The target is a DUF600 domain-containing protein.

Target sequence: MTYEDLYRRIAQIVFSCGPKGARELIVKAELFADDEGGEYQFDYLDENGEPDWFEPDAQAIGDLTEALKDFQQYFVDNEMTEGKPVWNKCIVVINVPEESISIDVQYE

Starting binder sequence: MRVITVRDPENPDREVEVRYEILGYDPEREVGIVKIIIDRTAYHAIIRAASLEEFERLVLARIRRLVARYFREVRARAAAQ

A model of the two together, with the target as the first chain:
């Protein structure tokens, strides 16, 4: 699976969860190394640019967790960790009208 | 929805109300999902546990970790002012 395929897979999951009228979707994720799952904050900006939070269903959260773990593994398999442990935190931002995604991985 | 009060581990005189709701636990997959609200922030945590009883204990442990983070962020913002 390519880097672009992983990006698209993550985007499709997050985009499908967005509330109606959202202009921007913001997902802050932390994945735990001990197979313990993850922690998420799901926020969006509404039509007026006002922030609020949203609640994906359990299936979507599970799918996202699997996609992000595969994304972590891509970094490991392709030696993209710069000699450090793989990132365990990221921020996903979707611009809804532009249908664009950014994923900012964060090293501690 | 349950409501508990959790103390800052670094300053026991400080505390915050935490609301949480177990959204589900799947005994075949041994995983549960809990929504945790601290102040104005909502978290969704996925926690692997061998039983519902273990899951409930791990939820409380996760809440304590999130509360510690919450108070560290509060202190950091105060220092930046």
């Amino acid at each position: 699976m390519t880097y672009e395929d992983l990006y698209r897979r993550i985007a499709q999951i997050v985009f499908s969860c967005g509330p109606k009228g959202a202009r921007e979707l913001i997902v802050k994720a932390e994945l735990f190394a001990d197979d313990e799952g993850g922690e998420y904050q799901f926020d969006y900006l509404d039509e007026n640019g006002e922030p609020d939070w949203f609640e994906p269903d359990a299936q979507a959260i599970g799918d996202l967790t699997e996609a992000l773990k595969d994304f972590q593994q891509y970094f490991v398999d392709n030696e993209m960790t710069e000699g450090k442990p793989v990132w365990n935190k990221c921020i996903v931002v979707i611009n809804v009208p532009e249908e664009s995604i950014s994923i900012d991985v964060q090293y501690e | 929805m349950r409501v508990i009060t959790v103390r800052d581990p670094e300053n026991p005189d400080r505390e915050v109300e935490v609301r949480y709701e177990i959204l589900g636990y799947d005994p075949e997959r041994e995983v549960g999902i809990v929504k945790i609200i601290i102040d104005r922030t909502a978290y969704h945590a996925i926690i692997r546990a061998a039983s519902l009883e273990e899951f409930e204990r791990l939820v409380l442990a996760r809440i304590r970790r999130l509360v510690a983070r919450y108070f560290r962020e509060v202190r950091a913002r105060a220092a930046a002012q």

Every structure and binding effect described here is a computed prediction, not a measurement.

What's the binding verdict on I47Y+R62Q, in strand 4 and helix 1 of a starting binder with no reliable placement on the target?

Favorable: much stronger predicted binding, making this the best design so far. The binder now docks, with Y47 against target F32 and Q62 hydrogen-bonded to target E39. Either substitution, or both, could be responsible.

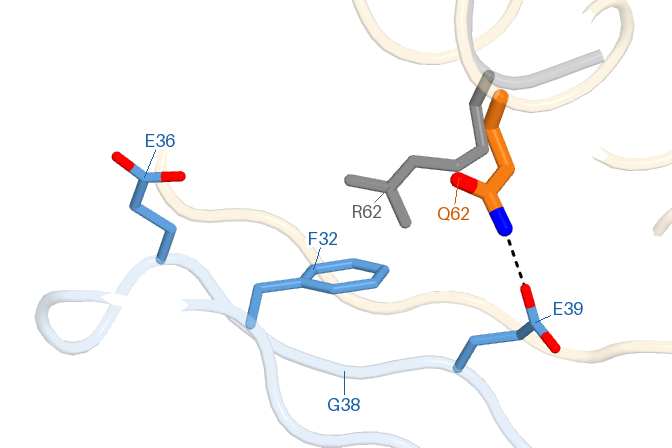
R62Q near target F32, E36, G38 and E39, with the old side chain gray, the new one orange and target residues blue. In every panel, a dashed line is a polar contact in that particular model; only those that persist from model to model count as bonds in the text.

Binder R48, in strand 4, forms a salt bridge with target D35 and a backbone hydrogen bond with target E36. Would the R48K candidate bind more weakly or more strongly?

More strongly, the prediction says, and K48 is kept. Lysine rests against D35 without either bond, while binder Y47 trades target F32 for a hydrogen bond to E39. These contacts do not readily explain the gain.

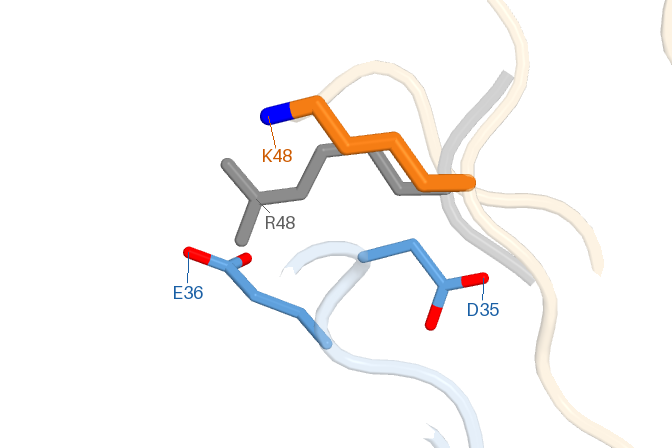
R48K beside target D35 and E36.

How's binding affected by K35S+Y43F, where K35 in strand 3 makes a salt bridge to target E55 and Y43 in strand 4 lies against target Q41?

Very negatively, as modelled, so neither is kept. F43 still meets Q41, but S35 offers E55 only a hydrogen bond. Losing the charge pair is a plausible cause, though this candidate cannot separate the two substitutions.

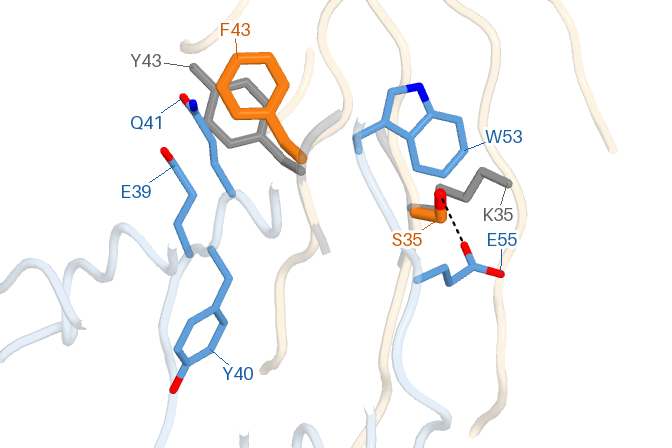
K35S+Y43F with target E39, Y40, Q41, W53 and E55.

If the best design so far acquires A45F, enlarging a strand 4 residue that touches target E39, which way would binding move?

Sharply downward, by prediction, and A45 stays. The ring reaches target F32 as well as E39, but binder H44 loses target P56 and binder Y47 loses its bond to E39. The bulk may unsettle its neighbors in this particular design.

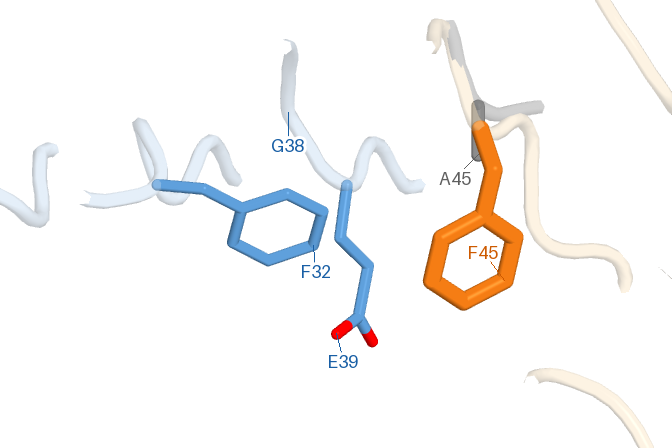
A45F with target F32, G38 and E39.

What's the verdict on I46V, which shortens a strand 4 side chain nestled against target G37, G38, I61 and T65?

Unfavorable: weaker predicted binding, so I46 remains. Valine keeps the G37 contact and the backbone hydrogen bond to G38 but falls short of I61 and T65. Isoleucine's extra carbon probably helps span the gap to the target helix.

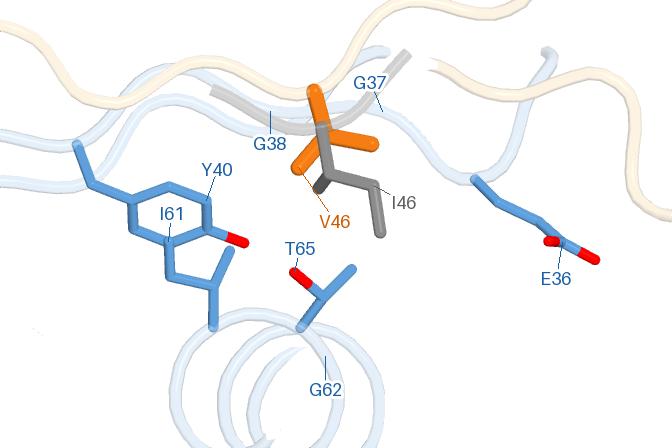
I46V with target G37, G38, I61 and T65.

Binder H44, in strand 4, pairs its backbone with target Y40 and sits among target F42, W53, E55, P56 and I61. Would H44F weaken binding or strengthen it?

It is expected to strengthen it, and F44 is carried forward. Phenylalanine keeps all those partners, and its nonpolar ring probably suits this largely hydrophobic pocket better. Elsewhere, binder I33 gains target I61, binder Y47 returns to target F32, and binder K48 forms a backbone bond with target E36.

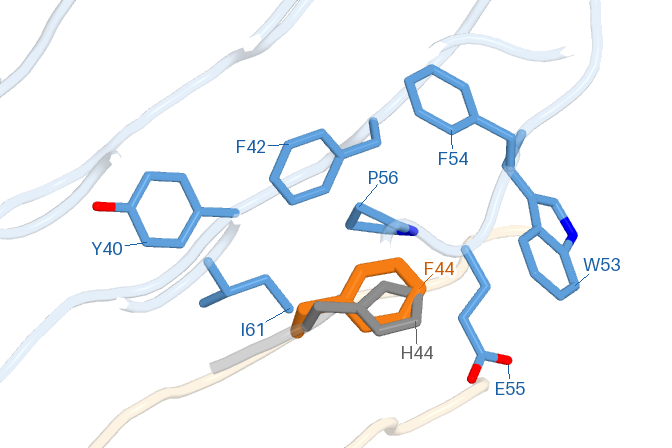
H44F among target Y40, F42, W53, E55, P56 and I61.

How's binding affected by Y47I, which removes the binder ring lying on target F32?

It isn't, really, in the prediction, and Y47 stays. Isoleucine only grazes target F32 and E36, so the tyrosine seems dispensable here. This hints that R62Q matters more in the first candidate, although the binder has changed since.

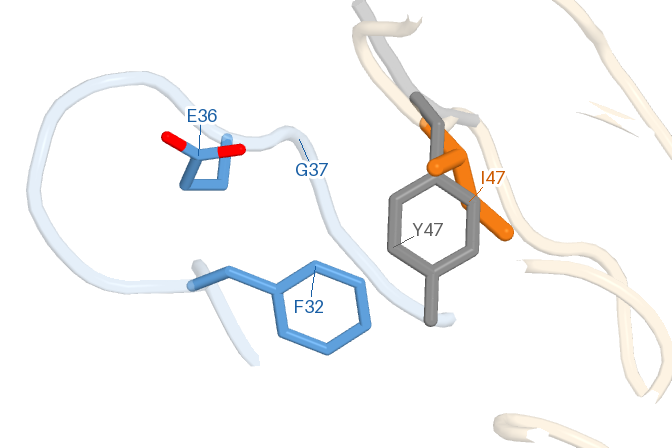
Y47I near target F32, E36 and G37.

Suppose I46R replaces the binder isoleucine that bridges target G37 and G38 to I61 and T65. Where would binding go?

Downward, as computed, and the substitution is dropped. Arginine keeps the G38 backbone bond, touches target I61 and G62, and adds a salt bridge and a hydrogen bond to target E36. These polar gains apparently cannot replace isoleucine's compact nonpolar fit.

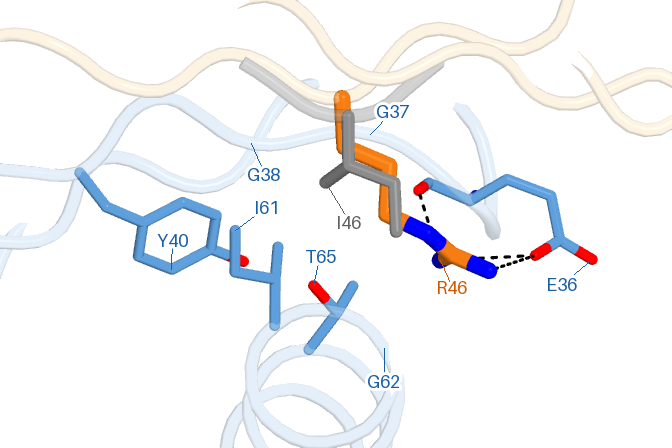
I46R with target E36, G38, I61, G62 and T65.

What's the verdict on R65F+R69N in helix 1, where R65 brushes target F32 and R69 forms salt bridges with target E30 and E39?

Unfavorable: far weaker predicted binding, so both arginines stay. Neither new residue holds a lasting contact with the target. Leaving two glutamates without their positive partner is a likely cost, but neither substitution is tried alone.

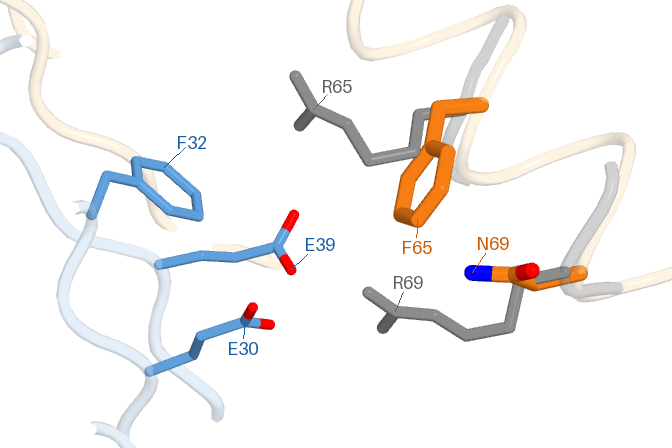
R65F+R69N with target E30, F32 and E39.

Binder Y43 now lies against target E39 and Q41. Would a candidate with Y43F alone bind more weakly or more strongly?

Probably neither; the predictions are roughly equal, and Y43 is retained. F43 keeps Q41 but not E39, so the hydroxyl appears to add little. That points to K35S as the likelier problem in the earlier pair.

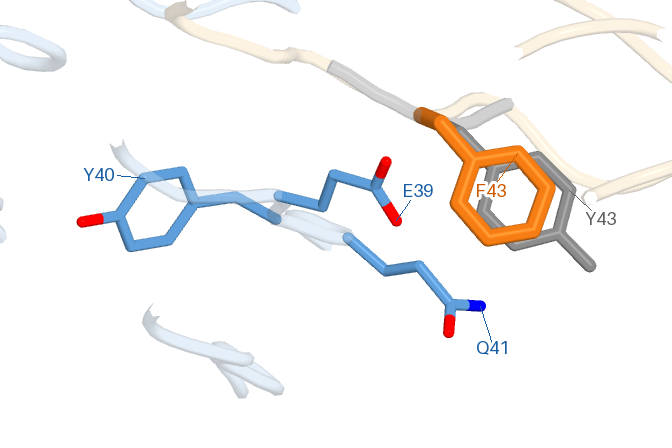
Y43F beside target E39, Y40 and Q41.

How's binding affected by T41R+I46R in strand 4, where T41 skims target Q41 and I46 fits against target G37, G38, I61 and T65?

Negatively, by prediction, and neither is adopted. R41 lands near target K28, a like charge, while R46 bonds to the target backbone but misses I61 and T65. Repulsion may contribute, though I46R is already unfavorable by itself.

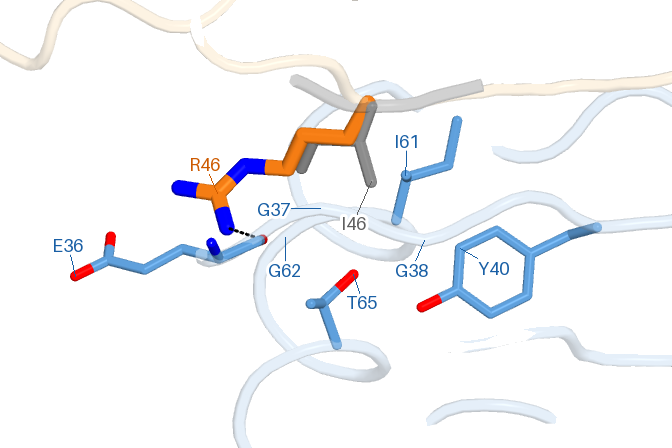
I46R, from T41R+I46R, with target E36, G38, I61, G62 and T65.

With F44 in place, binder A45 only lightly touches target G38 and E39. Which way would A45F move binding now?

Probably nowhere; the prediction stays flat, and alanine remains. The ring again meets target F32 and E39, while binder Q62 loses its bond to E39 and binder R69 its salt bridge to target E30. The cost of bulk here seems to depend on the surrounding design.

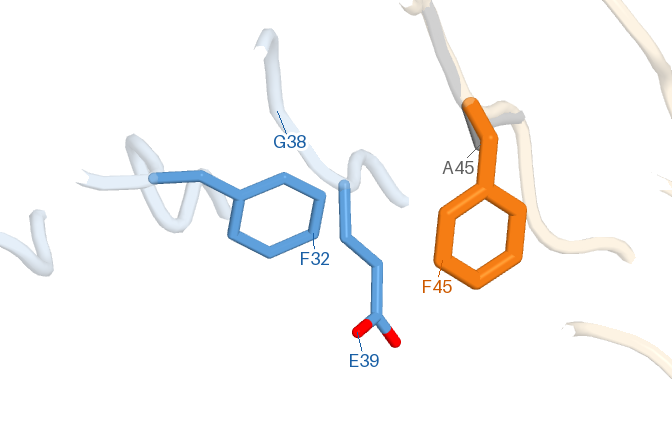
A45F in the F44 binder, with target F32, G38 and E39.

What's the verdict on I33L+F44H, where I33 in strand 3 contacts target A58 and I61, and F44 fills the pocket by target F42 and W53?

Unfavorable: weaker modelled binding, so the pair is set aside. L33 keeps both partners, whereas H44 lacks the W53 contact. This fits the earlier preference for phenylalanine, though leucine may share the blame.

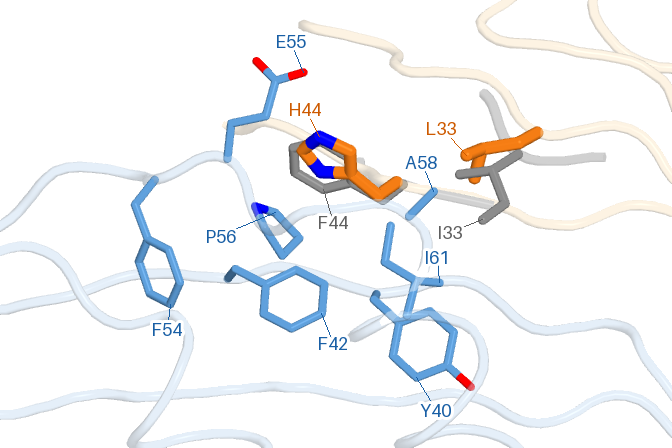
I33L+F44H with target Y40, F42, E55, P56, A58 and I61.

Would A50P, in a binder loop position with no stable target contact, make binding weaker or stronger?

Neither, as computed, and A50 stays. Proline also makes no lasting contact, which probably explains the indifference despite some reshuffling elsewhere.

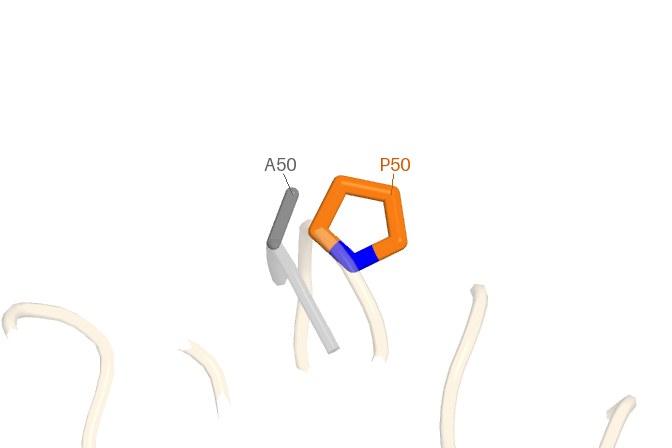
A50P, with no target residue near enough to show.

How's binding affected by K35L, replacing the binder lysine that lies along target W53 and pairs its charge with target E55?

Very negatively, in the prediction, so K35 stays. The binder docks differently, with L35 against target A58 and I61. Together with the K35S candidate, this suggests that a long, positive side chain helps hold the binder in position.

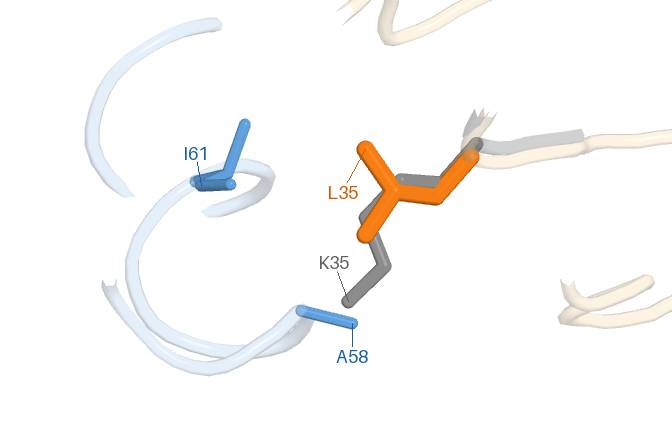
K35L near target A58 and I61, with the old binder overlaid on the new pose.

If K48R restores arginine where binder K48 makes a backbone bond with target E36, where would binding move?

Nowhere much, by prediction, and K48 remains. Arginine makes the same bond, which needs no particular side chain. Lysine's earlier advantage therefore seems to depend on context.

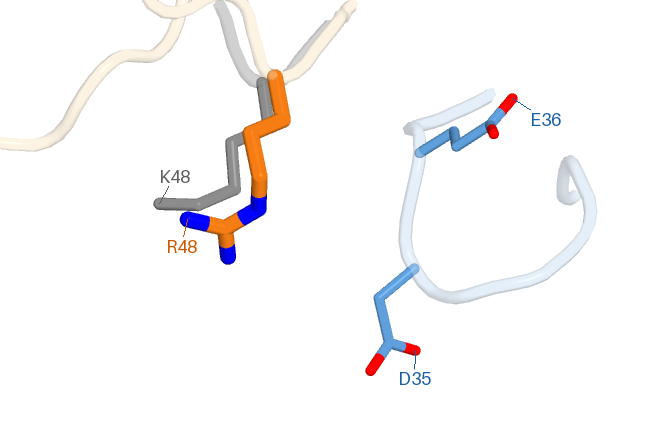
K48R beside target D35 and E36.

What's the verdict on A42S, at a strand 4 alanine resting on target W53?

Unfavorable: weaker expected binding, so A42 is kept. Serine still touches W53, but binder I37 loses that contact, and binder Q62 and R69 lose their bonds to target E39. A hydroxyl probably suits the tryptophan ring less well than a plain methyl group does.

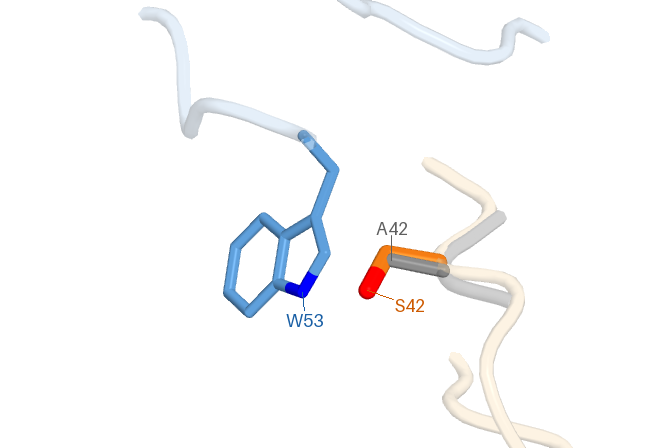
A42S against target W53.

Which design comes out best overall?

It carries I47Y+R62Q+R48K+H44F and is predicted to bind far better than the starting binder, with a confidently modelled interface.

Final binder sequence: MRVITVRDPENPDREVEVRYEILGYDPEREVGIVKIIIDRTAYFAIYKAASLEEFERLVLAQIRRLVARYFREVRARAAAQ

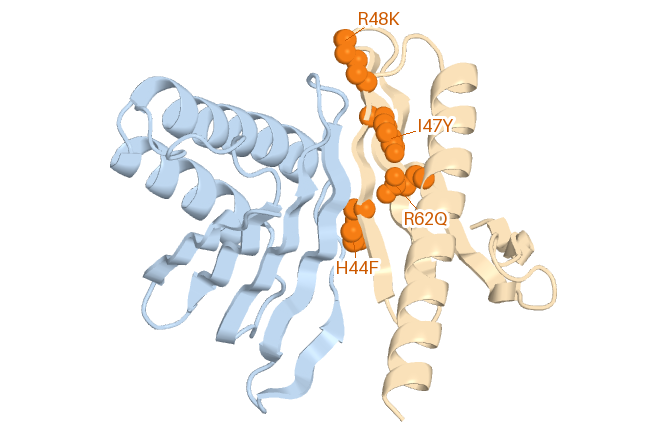
The final complex, with the target pale blue, the binder pale orange and side chains that differ from the start as orange spheres.

What does this target want from a binder?

The predictions favor a strand that pairs with the target backbone at Y40, G38 and E36, through binder positions 44, 46 and 48. Nonpolar side chains appear to secure it: phenylalanine at 44 in the pocket around target F42 and W53, isoleucine at 46 reaching target I61 and T65, and alanine at 42 on W53. They also favor positive charges facing acidic residues, with binder K35 at target E55 and probably binder R69 at target E30 and E39, alongside glutamine at 62.

Binder positions 43, 47, 48 and 50 tolerate the alternatives tried in the final design. The predictions discourage shortening or charging I46, adding polarity at 42 or 44, and removing K35 or the R65 and R69 pair, while a large ring at 45 is neutral at best.